How does a binder grip a site that combines an exposed strand edge, whose backbone needs hydrogen-bond partners, with a helix that mixes nonpolar and charged side chains? That is the problem posed by this acyl-CoA thioesterase from Myxococcota. The structures and binding effects described here may be plausible, but all are computed and none is measured.

Target: MGVVYYANYLRYFEGARAAYWRGLGRSYQDLVAWGVALPVVEAHCHYRRSAYYEDLLGIDVWVSELRGASLRFSYRVVRGDELIADGTTRHAVVGPDGRPRALPPQLRDAIPPVHRP

Starting minibinder, 74 residues: MATETEDGDVEFEAADVDPDIKIVGTLRPADSNGGIAELDYVIRAPIGVSDERLVEALEKFLRRAQAYVRRVRQ

The two are predicted to dock like this:
Amino acid sequence: MGVVYYANYLRYFEGARAAYWRGLGRSYQDLVAWGVALPVVEAHCHYRRSAYYEDLLGIDVWVSELRGASLRFSYRVVRGDELIADGTTRHAVVGPDGRPRALPPQLRDAIPPVHRP
Amino acid sequence: MATETEDGDVEFEAADVDPDIKIVGTLRPADSNGGIAELDYVIRAPIGVSDERLVEALEKFLRRAQAYVRRVRQ
Repeated sequence: MGVVYYANYLRYFEGARAAYWRGLGRSYQDLVAWGVALPVVEAHCHYRRSAYYEDLLGIDVWVSELRGASLRFSYRVVRGDELIADGTTRHAVVGPDGRPRALPPQLRDAIPPVHRP
Repeated sequence: MATETEDGDVEFEAADVDPDIKIVGTLRPADSNGGIAELDYVIRAPIGVSDERLVEALEKFLRRAQAYVRRVRQ
């Protein structure tokens, strides 16, 4: 029970990334149109407190680092004002053949300047 | 592989949960029955490893960490 629950934060992070793109008026289909995908190559999670099934959790998500062929998302998971967990994911930029590609200008231009909330 | 630090935290590395995925972490056991009070981990994987494989590897890793905590707590 507890082991499966801790692993769910990676799934929560995935949902937060989808919401991040929607908040910019974008979706994963835009990435496909630009010829790229963003597979996860590194994830970090710091689990600070237990959360219960019925909790209403909020997730803050932002791009915290932008490189030539990769980017990093950062996350804060909160219950009201209480920080439950935080973490990052690093994503490689790859083309349809799965090989690394430079960050497309369209993707770079879509991402706001890097800031923490 | 797990080792206990001087602070009572457990450091572990799970190189064998998946041939391509590496996980290292530190946990602090809870005072209660085999629980985990705090957990910090990093997962690294090459390009092409699916999100589901990452989750599965993490689940195996956490199961082992939790089993270790229960065993040493008796």

The binder's fourth strand pairs with the target strand running from V41 to Y47. Its helix lies against target V3, Y6, A7, L10 and R11, and the connecting loop reaches target A92 and V94. Each trial mutates the best design so far.

## Trial 1: E38S

Binder E38, on the pairing strand, lies against target H46 and hydrogen-bonds to it. Would you keep E38S or drop it?

Prediction: Drop it; modelled binding suffers. Serine only grazes target H46 and Y47, and is probably too short to replace glutamate's hydrogen bond.

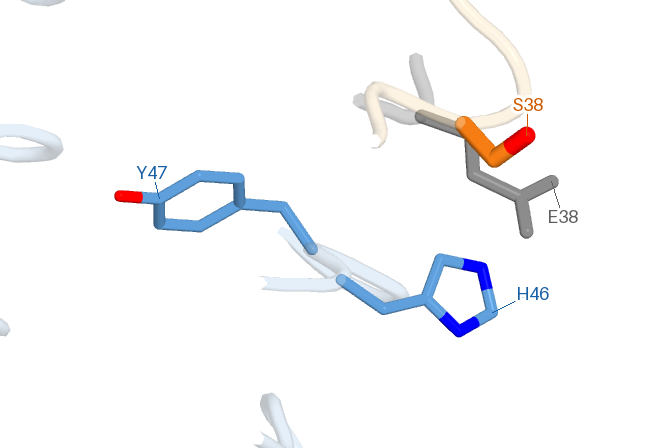
E38S beside target H46 and Y47, with the old side chain gray, the new one orange and target residues blue. Each close-up shows one of several predicted models, with close polar atoms joined by dashes; the discussion ignores those that don't recur across predictions.

## Trial 2: R63M

On the binder helix, R63 just brushes target V3. Is the binder worse after R63M than the best design so far?

Prediction: No, it should bind about the same, so R63 stays. Methionine settles against target V4, but that nonpolar contact seems to add little.

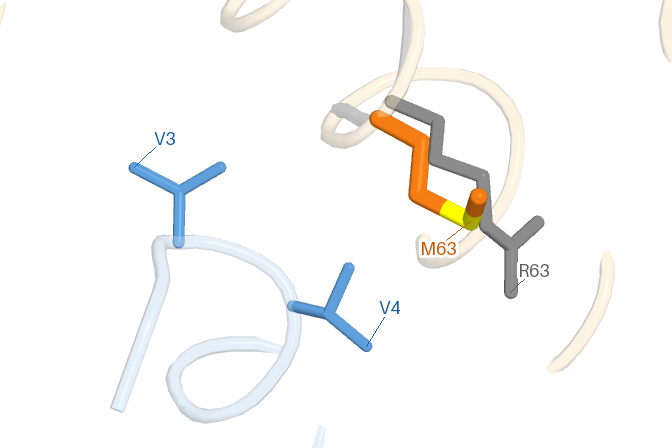
R63M with target V3 and V4.

## Trial 3: L39I/V55N/L62Y

Binder strand residue L39 contacts target Y6 and Y47, pairing backbones with the latter. On the binder helix, V55 meets target L10 and R11, and L62 meets target V3 and Y6. Does L39I/V55N/L62Y make a weaker binder?

Prediction: Yes, weaker in the model, and all three are discarded. I39 preserves its contacts, but N55 loses target L10 and Y62 loses target V3. Poorer nonpolar coverage could explain this, though no single mutation can be blamed.

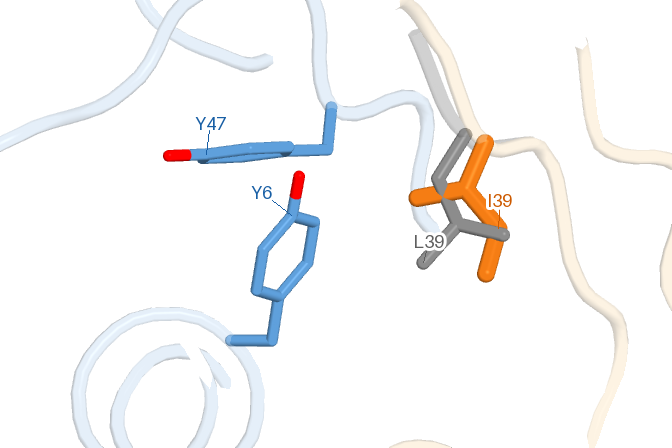
L39I with target Y6 and Y47.

## Trial 4: R63E

This mutation reverses the charge of binder R63, which skims target V3. Would you keep R63E or drop it?

Prediction: Either way; computed binding hardly shifts, and the mutation is not adopted here. Glutamate rests against target V3, and charge appears to matter little at this position.

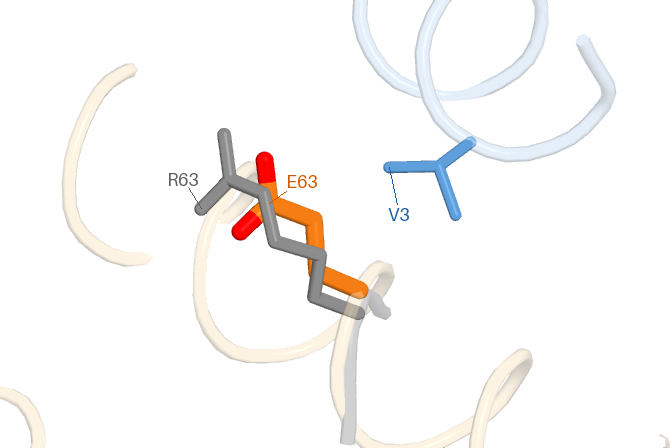
R63E with target V3.

## Trial 5: I47P

Binder loop residue I47 sits against target A92 and V94. Is the I47P variant a worse binder than the best design so far?

Prediction: No, similar binding is expected, and I47 stays. Proline keeps target V94 and trades target A92 for V41, so its nonpolar ring seems an adequate substitute.

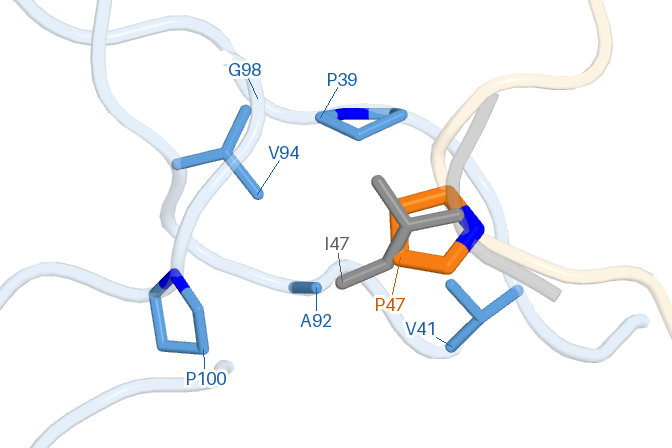
I47P among target residues including V41, A92 and V94.

## Trial 6: D51E

Early in the binder helix, D51 lies near target E14, another negative charge. Does D51E make this a weaker binder?

Prediction: No, a stronger one in the model, and D51E is carried forward. Although still near target E14, glutamate forms a salt bridge with target R17 and contacts target V40. Its extra methylene probably supplies the necessary reach.

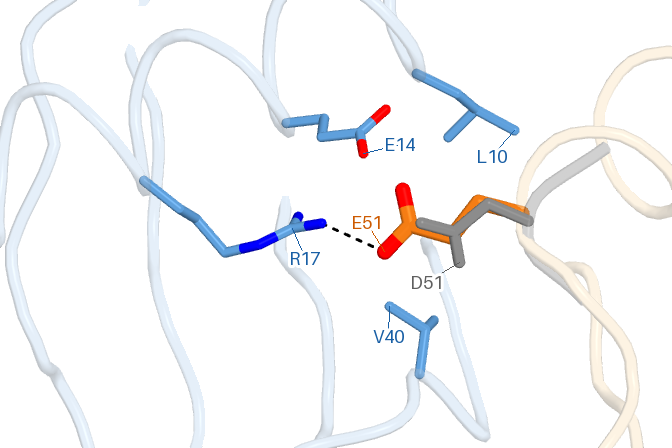
D51E with target L10, E14, R17 and V40.

## Trial 7: Y41H

Binder strand residue Y41 pairs backbones with target C45, hydrogen-bonds to target Y47 and rests against both. Would you keep Y41H or drop it?

Prediction: Keep it; computed binding improves, so Y41H joins D51E. Histidine makes the same contacts, while binder E51 shifts its packing from target V40 to E14. The smaller ring may fit more comfortably, but the contacts do not explain the gain.

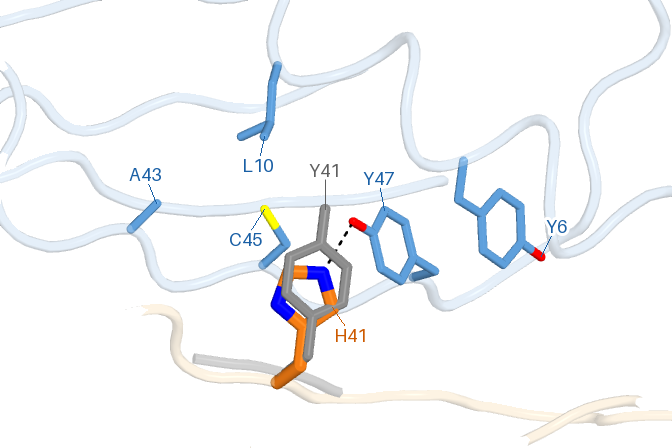
Y41H with target Y6, L10, A43, C45 and Y47.

## Trial 8: T3R

T3, on the binder's first strand, has no lasting contact with the target. Is the binder worse after T3R than the best design so far?

Prediction: No, it should bind about the same, and T3 stays. Arginine finds no partner either, presumably because it lies away from the interface.

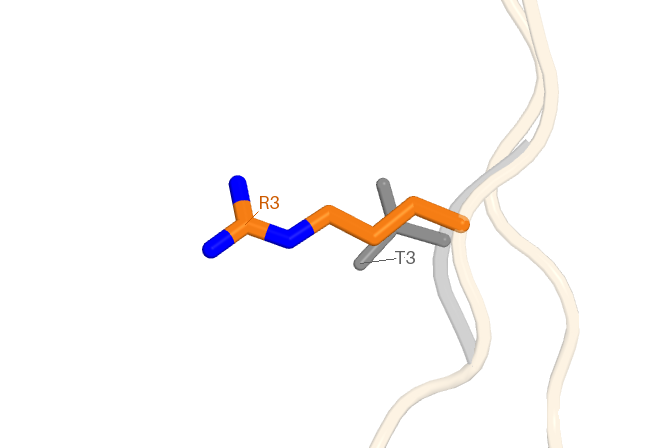
T3R, with no target residue near enough to draw.

## Trial 9: I47Q

Binder I47 covers target A92 and V94 from the loop. Does I47Q weaken the binder?

Prediction: Yes, weaker binding is expected, so I47 stays. Glutamine makes no persistent target contact. Binder V49 gains a backbone hydrogen bond to target V40 and binder L54 reaches target L10, while binder V42 loses target E42. Since proline is tolerated, the likely problem is a polar amide on a nonpolar patch.

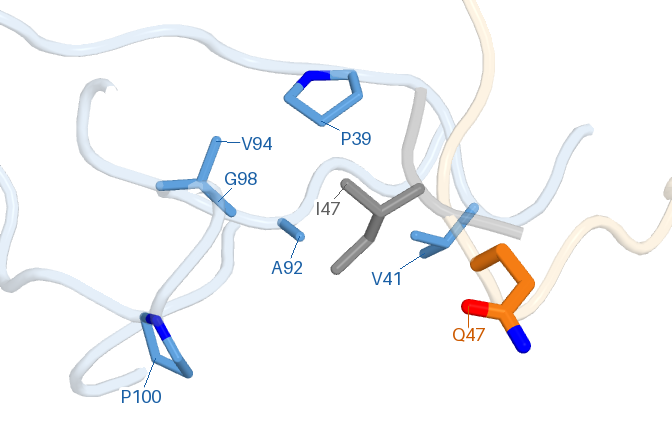
I47Q among target residues including V41, A92 and V94.

## Trial 10: L58M

Binder helix residue L58 nestles against target A7 and L10. Would you keep L58M or drop it?

Prediction: Drop it; modelled binding suffers. Methionine holds target A7 but loses L10. Binder L62 also loses target V4, although binder E51 regains target V40. Leucine's forked end probably fills this space better than an unbranched chain.

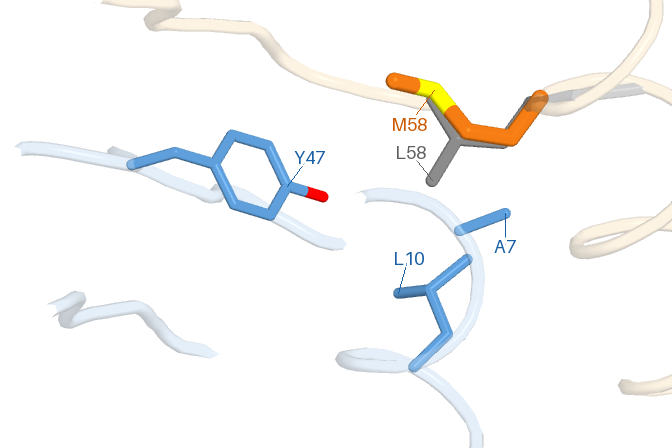
L58M with target A7, L10 and Y47.

## Trial 11: L54I

L54, on the binder helix, leans on target V40. Is the L54I variant a worse binder than the best design so far?

Prediction: No, computed binding is about the same, and L54 stays. Isoleucine retains the contact, while binder E51 moves its packing from target E14 to V40. Either branching pattern seems to serve here.

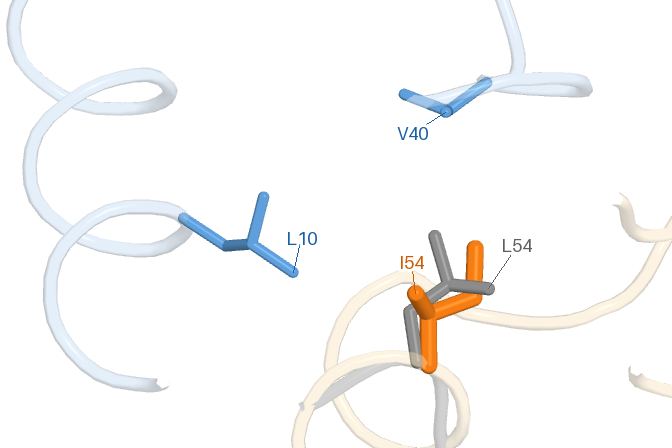
L54I with target L10 and V40.

## Trial 12: L27A/R63E/V72L

Binder L27, on the third strand, and V72, on the helix, have no sustained target contacts. Binder R63 now rests against target V4. Does L27A/R63E/V72L make a weaker binder?

Prediction: No, a stronger one is expected, and all three are carried forward. E63 still meets target V4, and neither A27 nor L72 engages the target, so the contacts leave the gain unexplained. R63E alone is neutral in the starting design, and no single mutation can take the credit.

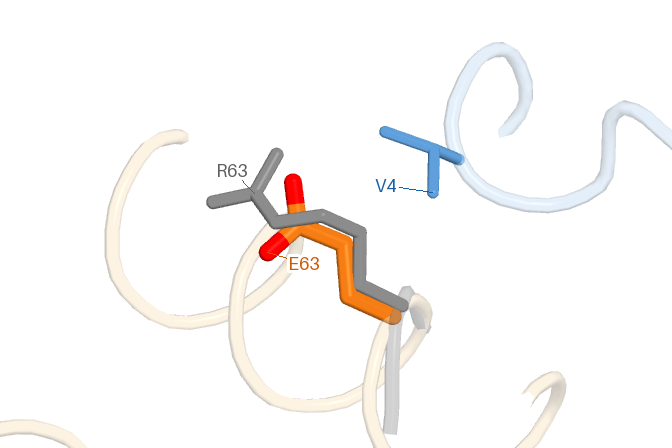
R63E with target V4.

## Trial 13: L58I

Binder L58 contacts A7 and L10 on the target helix. Would you keep its isomer, L58I, or drop it?

Prediction: Drop it; computed binding suffers. Like methionine, isoleucine retains target A7 but loses L10, which binder L54 now touches. Both substitutions suggest that this position depends on leucine's shape as well as its nonpolar character.

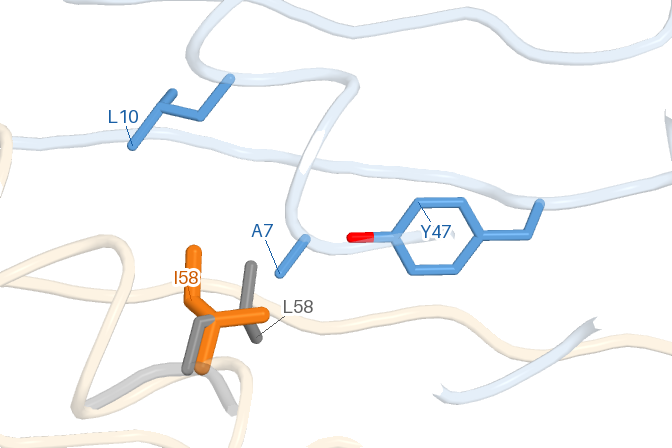
L58I with target A7, L10 and Y47.

## Trial 14: Q66I

Farther along the binder helix, Q66 lies against target V3. Is the binder worse after Q66I than the best design so far?

Prediction: Yes, it binds worse in the model, so Q66 stays. Isoleucine contacts target Y6 instead. Binder I36 loses target V3, and binder E59 and L62 lose target V4. This loosening at the start of the target helix apparently outweighs a salt bridge gained between binder E59 and target R11.

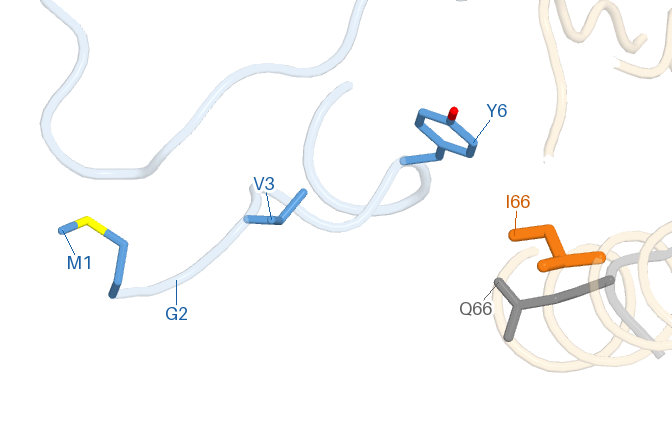
Q66I with target M1, G2, V3 and Y6.

## Trial 15: R44Y

Binder strand residue R44 forms a salt bridge with target E42. Does R44Y make a weaker binder?

Prediction: No, modelled binding is essentially unchanged, and R44 stays. Tyrosine lies against target E42 without a charge pair, and binder E52 loses its salt bridge to target R11. Ring contact may compensate, or these bridges may contribute little.

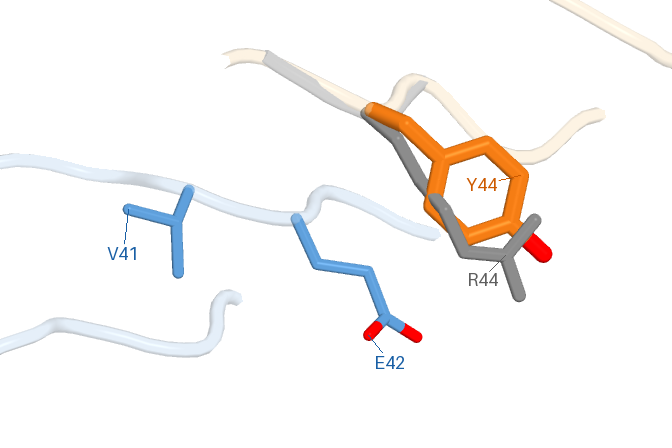
R44Y with target V41 and E42.

## Trial 16: E51D

Binder helix residue E51 sits near target E14, bridges to target R17 and touches target V40. Would you keep E51D or drop it?

Prediction: Drop it; computed binding suffers greatly. Aspartate loses target R17 and V40 but remains near the negative E14. This mirrors trial 6 and supports the inference that side-chain length matters here.

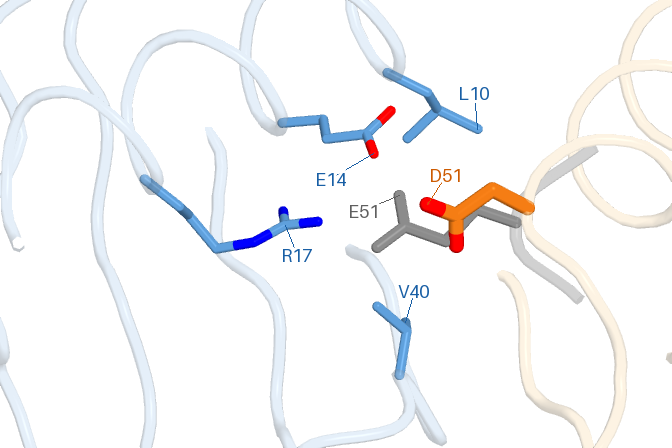
E51D with target L10, E14, R17 and V40.

## What this target wants

The best design overall carries L27A/Y41H/D51E/R63E/V72L. It is predicted to bind far better than the starting design, with a confidently modelled interface.

Final sequence: MATETEDGDVEFEAADVDPDIKIVGTARPADSNGGIAELDHVIRAPIGVSEERLVEALEKFLERAQAYVRRLRQ

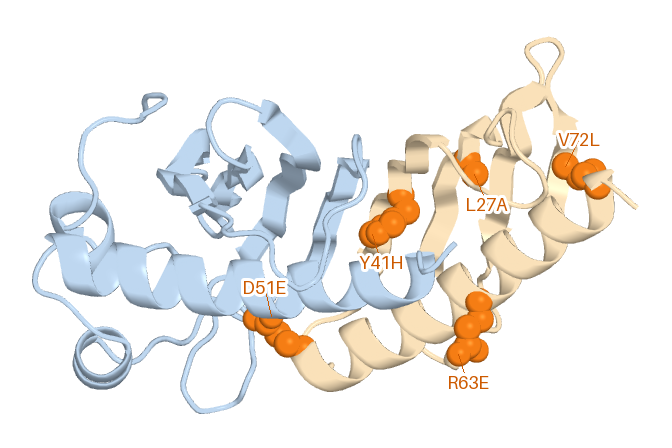
The final complex, with the target pale blue, the binder pale orange and side chains that differ from the start as orange spheres.

The predictions favor a binder strand whose residues 39, 41, 43 and 45 pair with the backbone of target Y47, C45, A43 and V41. Along that strand, they prefer glutamate over serine at 38, reaching target H46, and histidine over tyrosine at 41. Binder loop position 47 does best with a nonpolar residue, isoleucine or proline, against target V94.

On the binder helix, the clearest predicted preference is glutamate at 51, long enough to reach target R17. The models also favor leucine at 58 against target A7 and L10, and glutamine at 66 against target V3. Binder V55 and L62 cover the same target helix, though they are tested only in a group. Binder positions 44, 54 and 63 tolerate the substitutions tried, and the benefit of L27A/R63E/V72L is established in the models only as a set.

The predictions argue against shortening the binder's acids at 38 and 51, placing a polar amide at 47, or assuming that any nonpolar side chain will fit at 58 or 66.